The target is a transporter substrate-binding domain-containing protein from Aeromonas veronii.

Target sequence: MMIYLQKRVIDQNGRSPSSFEKAKIRCGMTDKFLYQGVPGGRAPILAENGSVDGEIHRAFEYQQQTTNLIRVNESHFNVTIEAYVYDNKSKYNSWHSLDKEGLRVEFRRGSKRAEDALSKLITSPLPTEVNTTEQGLKKLIKGRVDVFVEQTLVFDRSKQALLAESTEYNKIYSAGIVDTLAGYAYLNKKHSRLAKDLALMLKKMKTEGRVEQLQEQFCYYD

Starting minibinder sequence: MSSQNEDEKEFKEALEKFKKSKDPEEAIEALKILFKISDKLLSDKFLELIIEFLILYAFFNIDNF

In silico complex, binder last:
């Protein structure tokens, strides 16, 4: 399984390219980066012989769940996770703040950090999940849930896509940041020297501001 | 030694394939070759290239995180 294995899919309803495809075009990337992700997207790619034993966007704590991989001990990206509400000024600044009687909380399937955190809530109703962020935002404006939890960048992308259908999505507000986490690469143990060298170079590049410059090259489609 | 020269030639060829890749599948295949020989020929440019790839991959797969 390859991390770049994405099907080039012609949109069956004749729609424009996805927000990711448009962002690549706006940032000067070529058509060769237009693709769709494989669900799960965690196939190892850094194995010497082409086998699949690595993951390149996992949390710090993932080390506890693997015996054959080691973490590159310097992150290459960060995400924030926010609570989103429709047309109100509620505030939710932690996972625990969502454990509130009568509060209907929802998250996107595949958001592993949200799934892990929300599974610990005990107050009724228990959190539910949807298959896509767009479905979650639609339920939010229809009043079927009170809070939708999502990564900031994924929310922004989906909101932009939905604004073409309705300006009501502009009434979705962030109620606060509930979490921040860093993403790491994990290599097969046989690449332990490479993992160390990557961490040192990444730390150097961060100190020089070069990582931030690279991340700014990856734009949203406006 | 001749094996060391063959590794350096293979590295340069794989690096050119990676730089010229037209799609992610070509980039991954070139990268697999680079990692196969990486312990022998690590350089700052190679490390920087891998880091750029990691950041690019994270951007296109953020919703799987």

However plausible they seem, the structures and binding effects described here are all computed predictions, not measurements.

What consequence does D23E have for binding to the target?

Prediction: Essentially none. Asp23, in a binder loop, has no stable partner on the target. Glutamate carries the same charge one carbon farther out, yet only grazes target Ser18 and Phe20. The binder shifts, with its Phe60 leaving target Met29 and its Phe65 leaving target Ala59. The starting design remains the current lead.

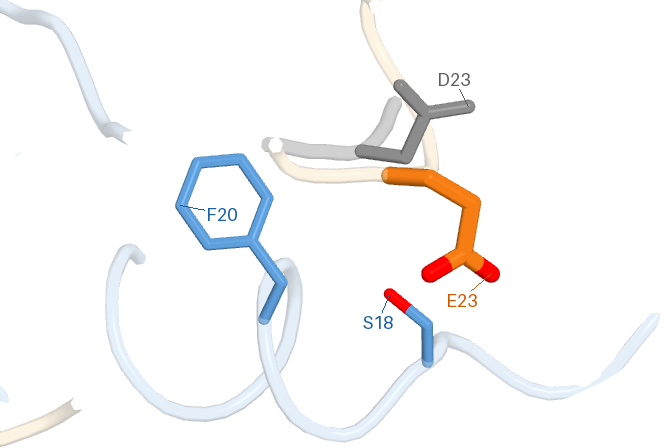
D23E near target Ser18 and Phe20, with the old binder laid onto the new pose, the old side chain in gray, the new one in orange and target residues in blue. The close-ups each come from a single predicted structure, whose polar contacts are dashed; the discussion ignores those that don't recur across predictions.

How about I28F: is it worth making?

Prediction: Not for binding, as little change is expected. Ile28, in the binder's second helix, rests against target Tyr4. In the mutant the binder repositions, the phenylalanine meets target Ile45 instead, and binder Phe60 loses target Met29. Trading one hydrophobic contact for another seems to bring no net benefit.

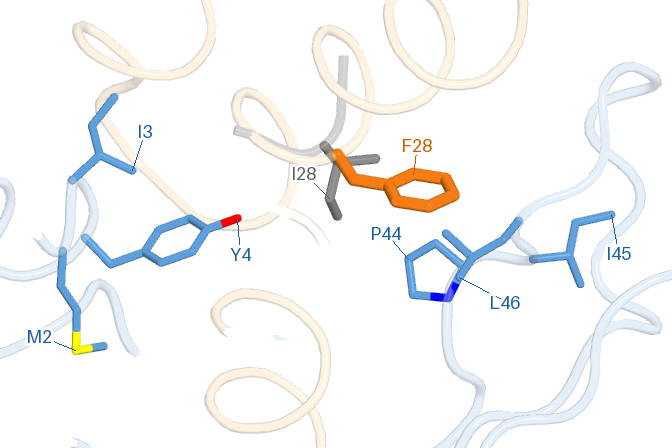
I28F with target Tyr4, Pro44, Ile45 and Leu46.

Is the interaction with the target likely to be reinforced by L56H?

Prediction: No, it is likely left as it is. Leu56, in the binder's third helix, touches target Met29, Phe33 and Phe218. Histidine keeps Met29 and Phe218 but gives up Phe33, and binder Phe60 also parts from Met29. Although more polar than leucine, its flat ring can lie against nonpolar groups, which may be why it is tolerated.

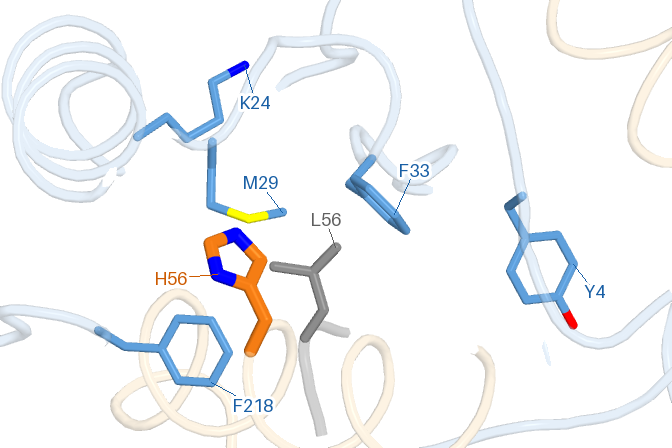
L56H with target Met29, Phe33 and Phe218.

What does L42I do to binding?

Prediction: It leaves binding about unchanged. Leu42, in the loop before the binder's third helix, leans on target Arg193 and Asp197. Isoleucine, equal in size but branched nearer the backbone, contacts target Leu194 instead, and the shifted pose brings binder Phe35 against target Leu187. These partners suit a hydrophobic side chain, but the current lead stands.

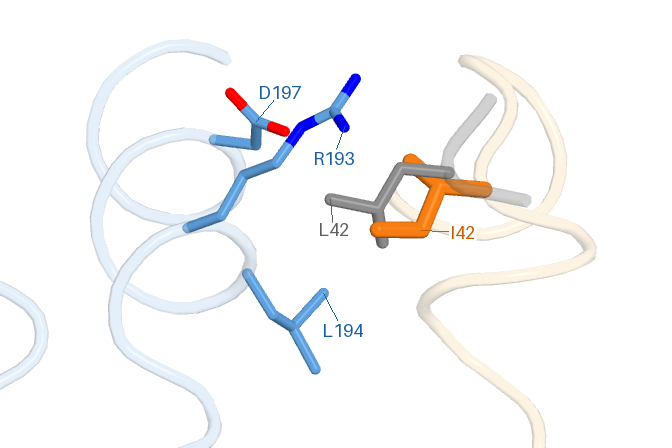
L42I with target Arg193, Leu194 and Asp197.

If the K20L mutant were built, would it beat the current lead?

Prediction: Probably not; the two would be even. Neither lysine nor leucine at this spot in the binder's first helix keeps hold of the target. As the pose moves, binder Phe59 gains target Cys219, while binder Leu42 and Leu56 lose target Arg193 and Met29, and binder Asp63 loses its backbone hydrogen bond to target Arg108. The new hydrophobic group itself finds no partner.

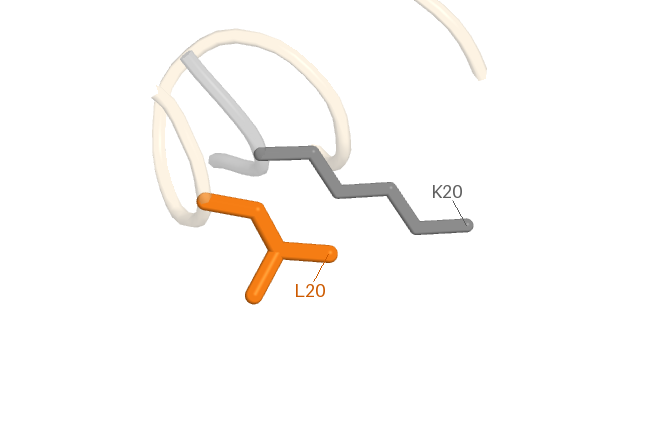
K20L, with no target residue close enough to be drawn.

Might A27M make this a weaker binder?

Prediction: No weaker, just about equivalent. Ala27, in the binder's second helix, makes no lasting contact with the target, and the much longer methionine makes none either. Elsewhere, binder Phe59 picks up target Cys219 and the hydrogen bond from binder Asp63 to target Arg108 disappears. That bond appears dispensable in this pose.

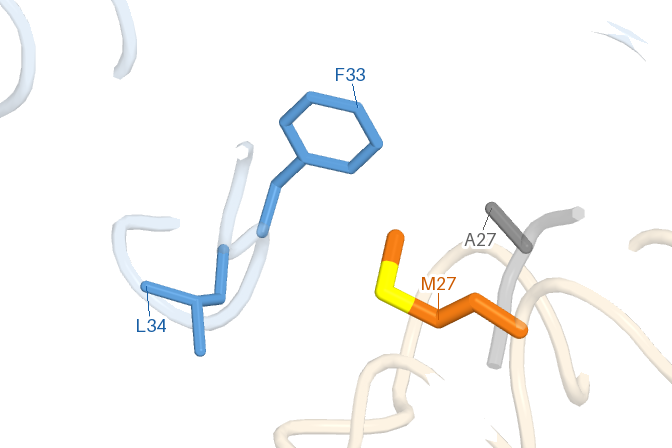
A27M near target Phe33 and Leu34, with the old binder laid onto the new pose.

What follows for binding from K36R?

Prediction: No appreciable change. Lys36, in the binder's second helix, lies against target Glu48. Arginine preserves the positive charge and could in principle pair with that acid, but it settles on no partner. The binder moves and its Phe60 loses target Met29. The original lysine contact probably contributes little.

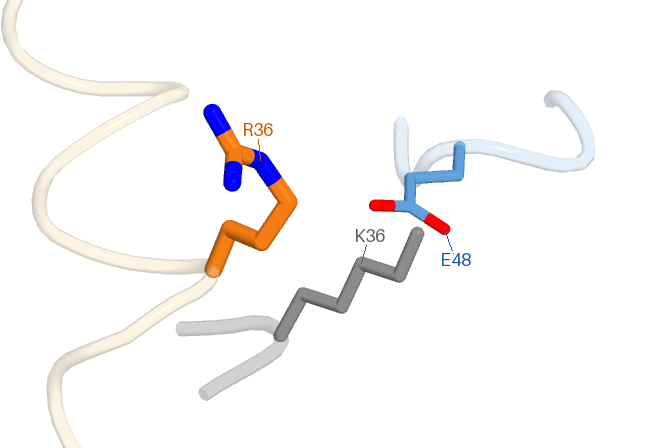
K36R with target Glu48.

Is K32Q a worthwhile mutation?

Prediction: Not for affinity, which is expected to stay level. Lys32, also in the binder's second helix, only brushes target Ile45 and Glu48, and the neutral glutamine has no persistent contact. The pose shifts, separating binder Leu56 from target Met29 and binder Phe65 from target Ala59. A charge so loosely engaged can apparently be spared.

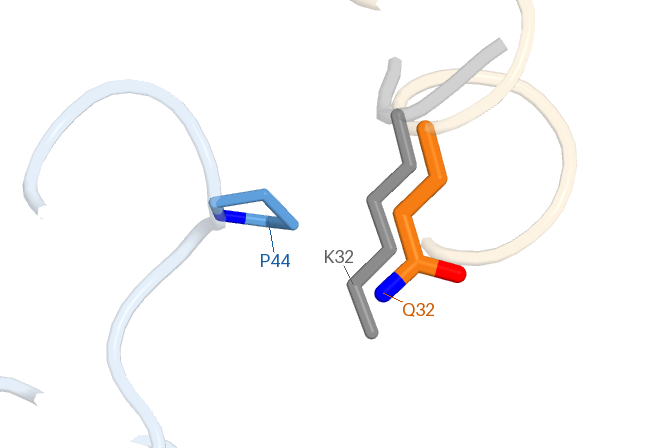
K32Q near target Pro44, with the old binder laid onto the new pose.

Is L47A likely to reinforce the interaction?

Prediction: No, it likely stays much the same. Leu47, in the binder's third helix, spans Asp197, Leu198 and Met201 on a target helix. Alanine reaches only Met201, while binder Phe53 gains target Phe33. Removing this much hydrophobic surface might seem costly, and the contacts do not clearly explain why it is tolerated. The starting design is still the current lead.

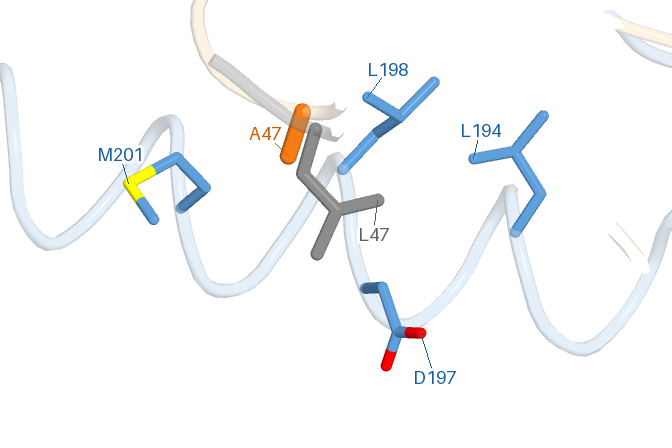
L47A with target Leu194, Asp197, Leu198 and Met201.

How does K22G affect binding?

Prediction: It greatly enhances binding, and this mutant becomes the current lead. Lys22, in the loop between the binder's first two helices, just grazes target Lys32; glycine just grazes target Phe33. The larger changes lie elsewhere. The binder resettles, and its Phe35 leaves target Leu194 for Asp53, Leu187 and His191, while binder Leu42 and Leu56 lose target Arg193 and Met29.

Glycine permits backbone angles that other residues resist, and the mutation also removes a positive charge from beside a target lysine. Either could favor the new pose, though both explanations are inferences.

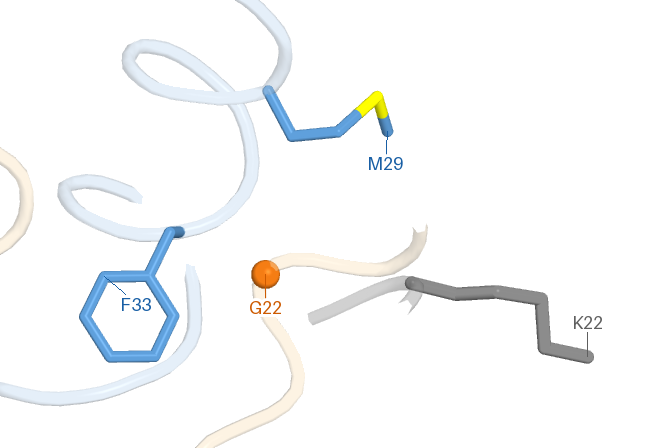
K22G near target Met29 and Phe33, with the old binder laid onto the new pose.

Suppose I51M were added to the current lead: would the mutant outperform it?

Prediction: Probably not; it would fall far short. Ile51, in the binder's third helix, sits in a hydrophobic patch formed by target Leu198, Met201, Leu202 and Met205. Methionine keeps the others but loses Met201. Binder Glu52 and Leu54 also lose target Phe218 and Ala185, and new contacts from binder Pro24 to target Leu5 and Lys7 do not compensate.

Both side chains are nonpolar, so shape is the likely issue: compact, branched isoleucine may seat the helix better than a long, flexible chain. The current lead keeps Ile51.

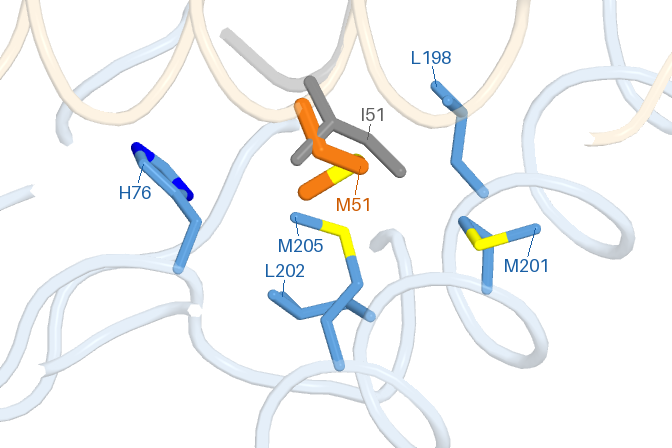
I51M with target Leu198, Met201, Leu202 and Met205.

Would you say F60Y weakens binding?

Prediction: No, binding is about equivalent. Phe60, near the end of the binder's third helix, nestles against target Met29 and Phe33. Tyrosine adds a hydroxyl and leaves these nonpolar partners, only skimming target Tyr35, Gln36 and Gly37. Binder Pro24 loses target Phe33, and binder Phe59 and Ile62 lose target Leu153. The contacts do not explain why these losses cost so little.

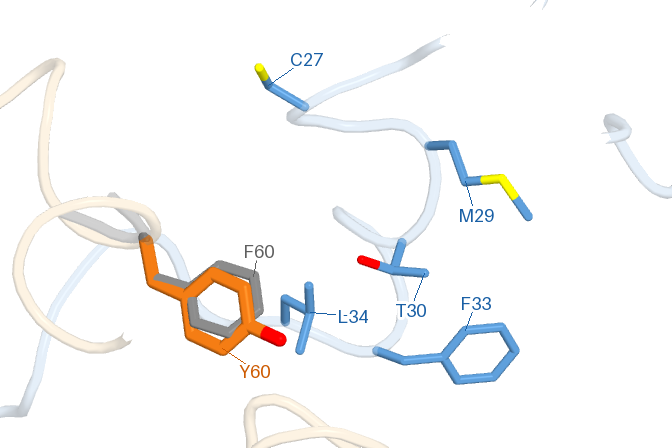
F60Y with target Met29, Thr30, Phe33 and Leu34.

What is the consequence of D44L for binding?

Prediction: Next to none. Asp44, early in the binder's third helix, rests on target Met201. Leucine looks like a better chemical match for methionine, yet it makes only glancing contact, and binder Ile62 loses target Leu153. A hydrophobic side chain presumably needs a close fit to be useful. The current lead still carries K22G alone.

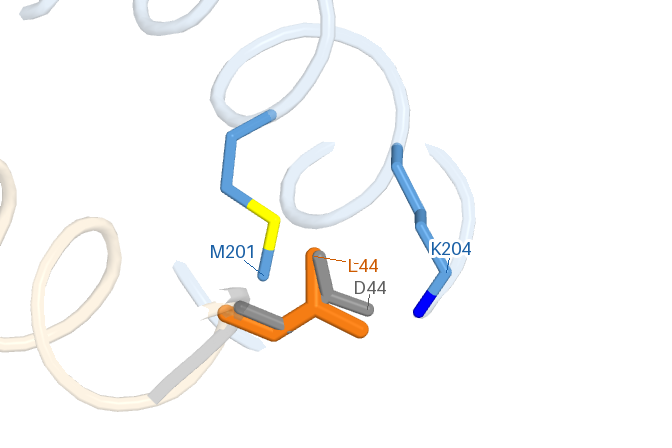
D44L with target Met201 and Lys204.

And I55S: would that pay off?

Prediction: Not in binding, where no real change is expected. Ile55, in the binder's third helix, contacts target His76, Val211, Leu214 and Phe218. The small, polar serine retains Phe218 and forms a hydrogen bond to the backbone of His76. The pose shifts, and binder Pro24 and Glu52 lose target Phe33 and Phe218, respectively. The new bond may offset the lost packing.

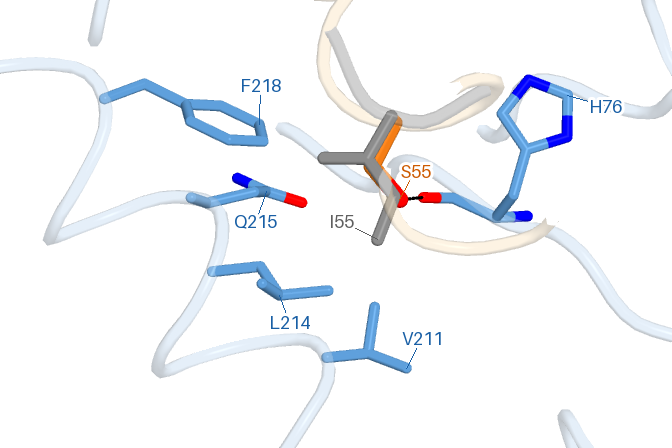
I55S with target His76, Val211, Leu214 and Phe218.

Is F59A likely to strengthen the interaction?

Prediction: Yes, it is likely strengthened, and K22G/F59A becomes the current lead. Phe59, in the binder's third helix, lies against target Leu153 and Cys219. Alanine gives up both, but touches target Phe77 and makes a backbone-to-backbone hydrogen bond with target Gly28. Binder Ile55 now reaches Phe77 as well. The bulky ring may have held the helix off this surface, whereas a methyl group lets the backbones meet.

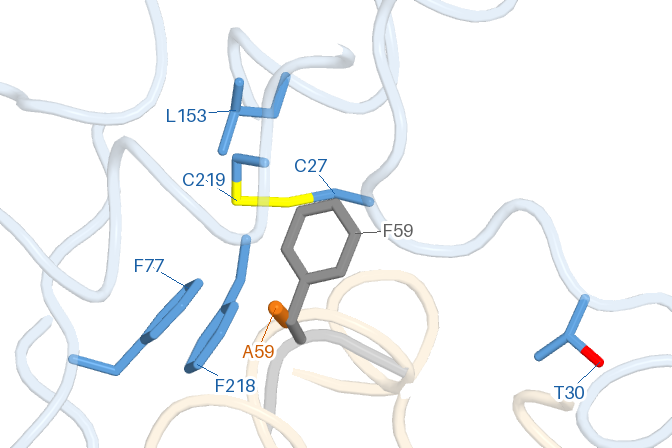
F59A with target Phe77, Leu153, Phe218 and Cys219.

What does L54F do to the binder's hold on the target?

Prediction: It leaves that hold about unchanged. Leu54, in the binder's third helix, contacts target Ile56, His76 and Ala185. Phenylalanine keeps them all, extends to target Leu198 and gains a backbone hydrogen bond to His76, but neighboring binder Phe53 loses Ile56. The site seems to have room for a ring without rewarding it, and Leu54 stays.

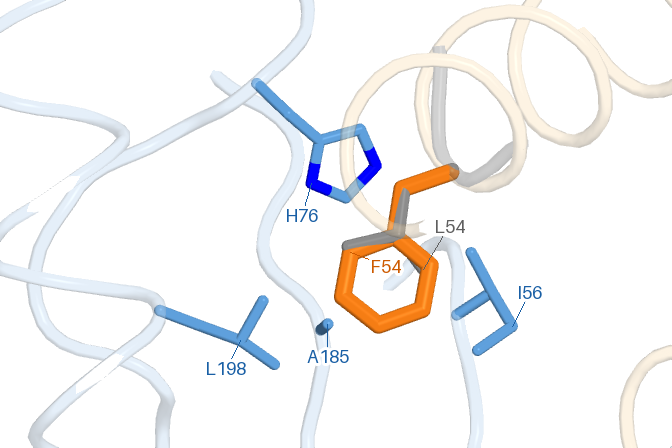
L54F with target Ile56, His76, Ala185 and Leu198.

Were the P24I mutant built, would it bind better than the current lead?

Prediction: Probably not; they would be about level. Pro24, at the start of the binder's second helix, sits against target Lys32 and Phe33. Isoleucine frees the backbone from proline's ring and contacts target Leu34 instead. Binder Ser21 gains a backbone hydrogen bond to target Thr30, and binder Tyr57 meets target His57. Gains and losses appear to balance, so the mutation is not kept.

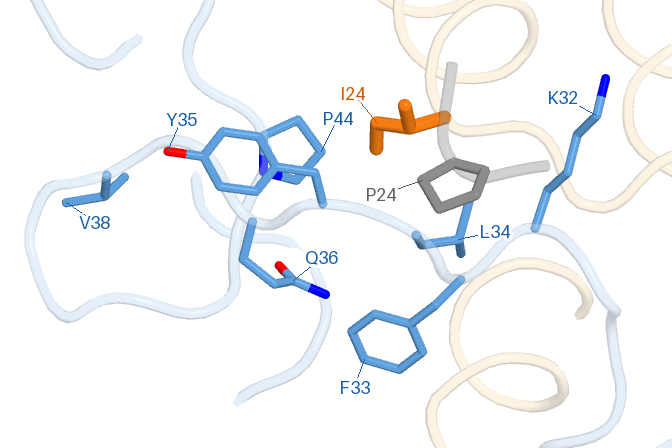
P24I with target Lys32, Phe33 and Leu34.

The best design overall is K22G/F59A. It is predicted to bind far better than the starting design, and its interface is modelled with confidence.

Final sequence: MSSQNEDEKEFKEALEKFKKSGDPEEAIEALKILFKISDKLLSDKFLELIIEFLILYAAFNIDNF

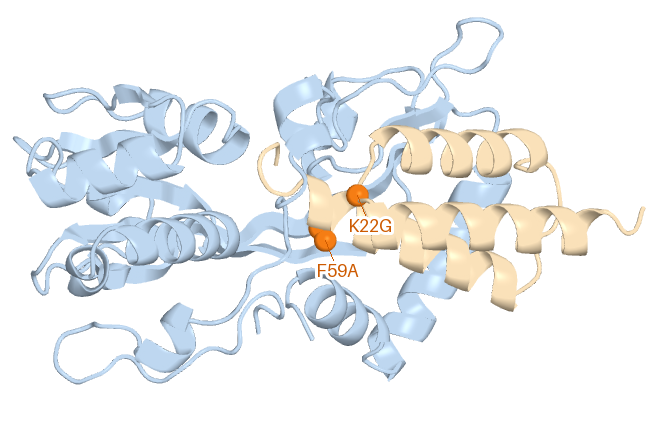
The whole final complex, with the target in pale blue, the binder in pale orange and the side chains that differ from the start as orange spheres.

So what does this target want from a binder? The predictions favor a largely hydrophobic third helix laid against target Leu198, Met201, Leu202 and Met205 and continuing past His76, Phe77 and Phe218. Binder position 51 is the most sensitive one tested there: isoleucine is favored, and methionine is to be avoided. Nearby positions are more forgiving, accepting alanine at 47, phenylalanine at 54, serine at 55 and histidine at 56 in separate mutants.

The predictions also favor small residues at two binder positions. Alanine at 59, in place of a bulky ring, accompanies a backbone bond to target Gly28. Glycine at 22, in place of lysine, hydrogen-bonds to target Thr30 in the final model and accompanies a pose that sets binder Phe35 against target Ile45, Asp53, Leu187 and His191.

Around this core, binder Ile62 and Phe65 supply further hydrophobic packing, on target Phe77 and Val154 and on target Val79 and Leu181, respectively. Binder Asp23, Glu48 and Asp63 form salt bridges with target Lys32, Arg210 and Arg157, in that order, although their individual worth in this pose is untested. Adding hydrophobic bulk at loosely engaged binder positions such as 20, 27 and 44 brings no predicted gain. The predictions favor a close fit over sheer side-chain size.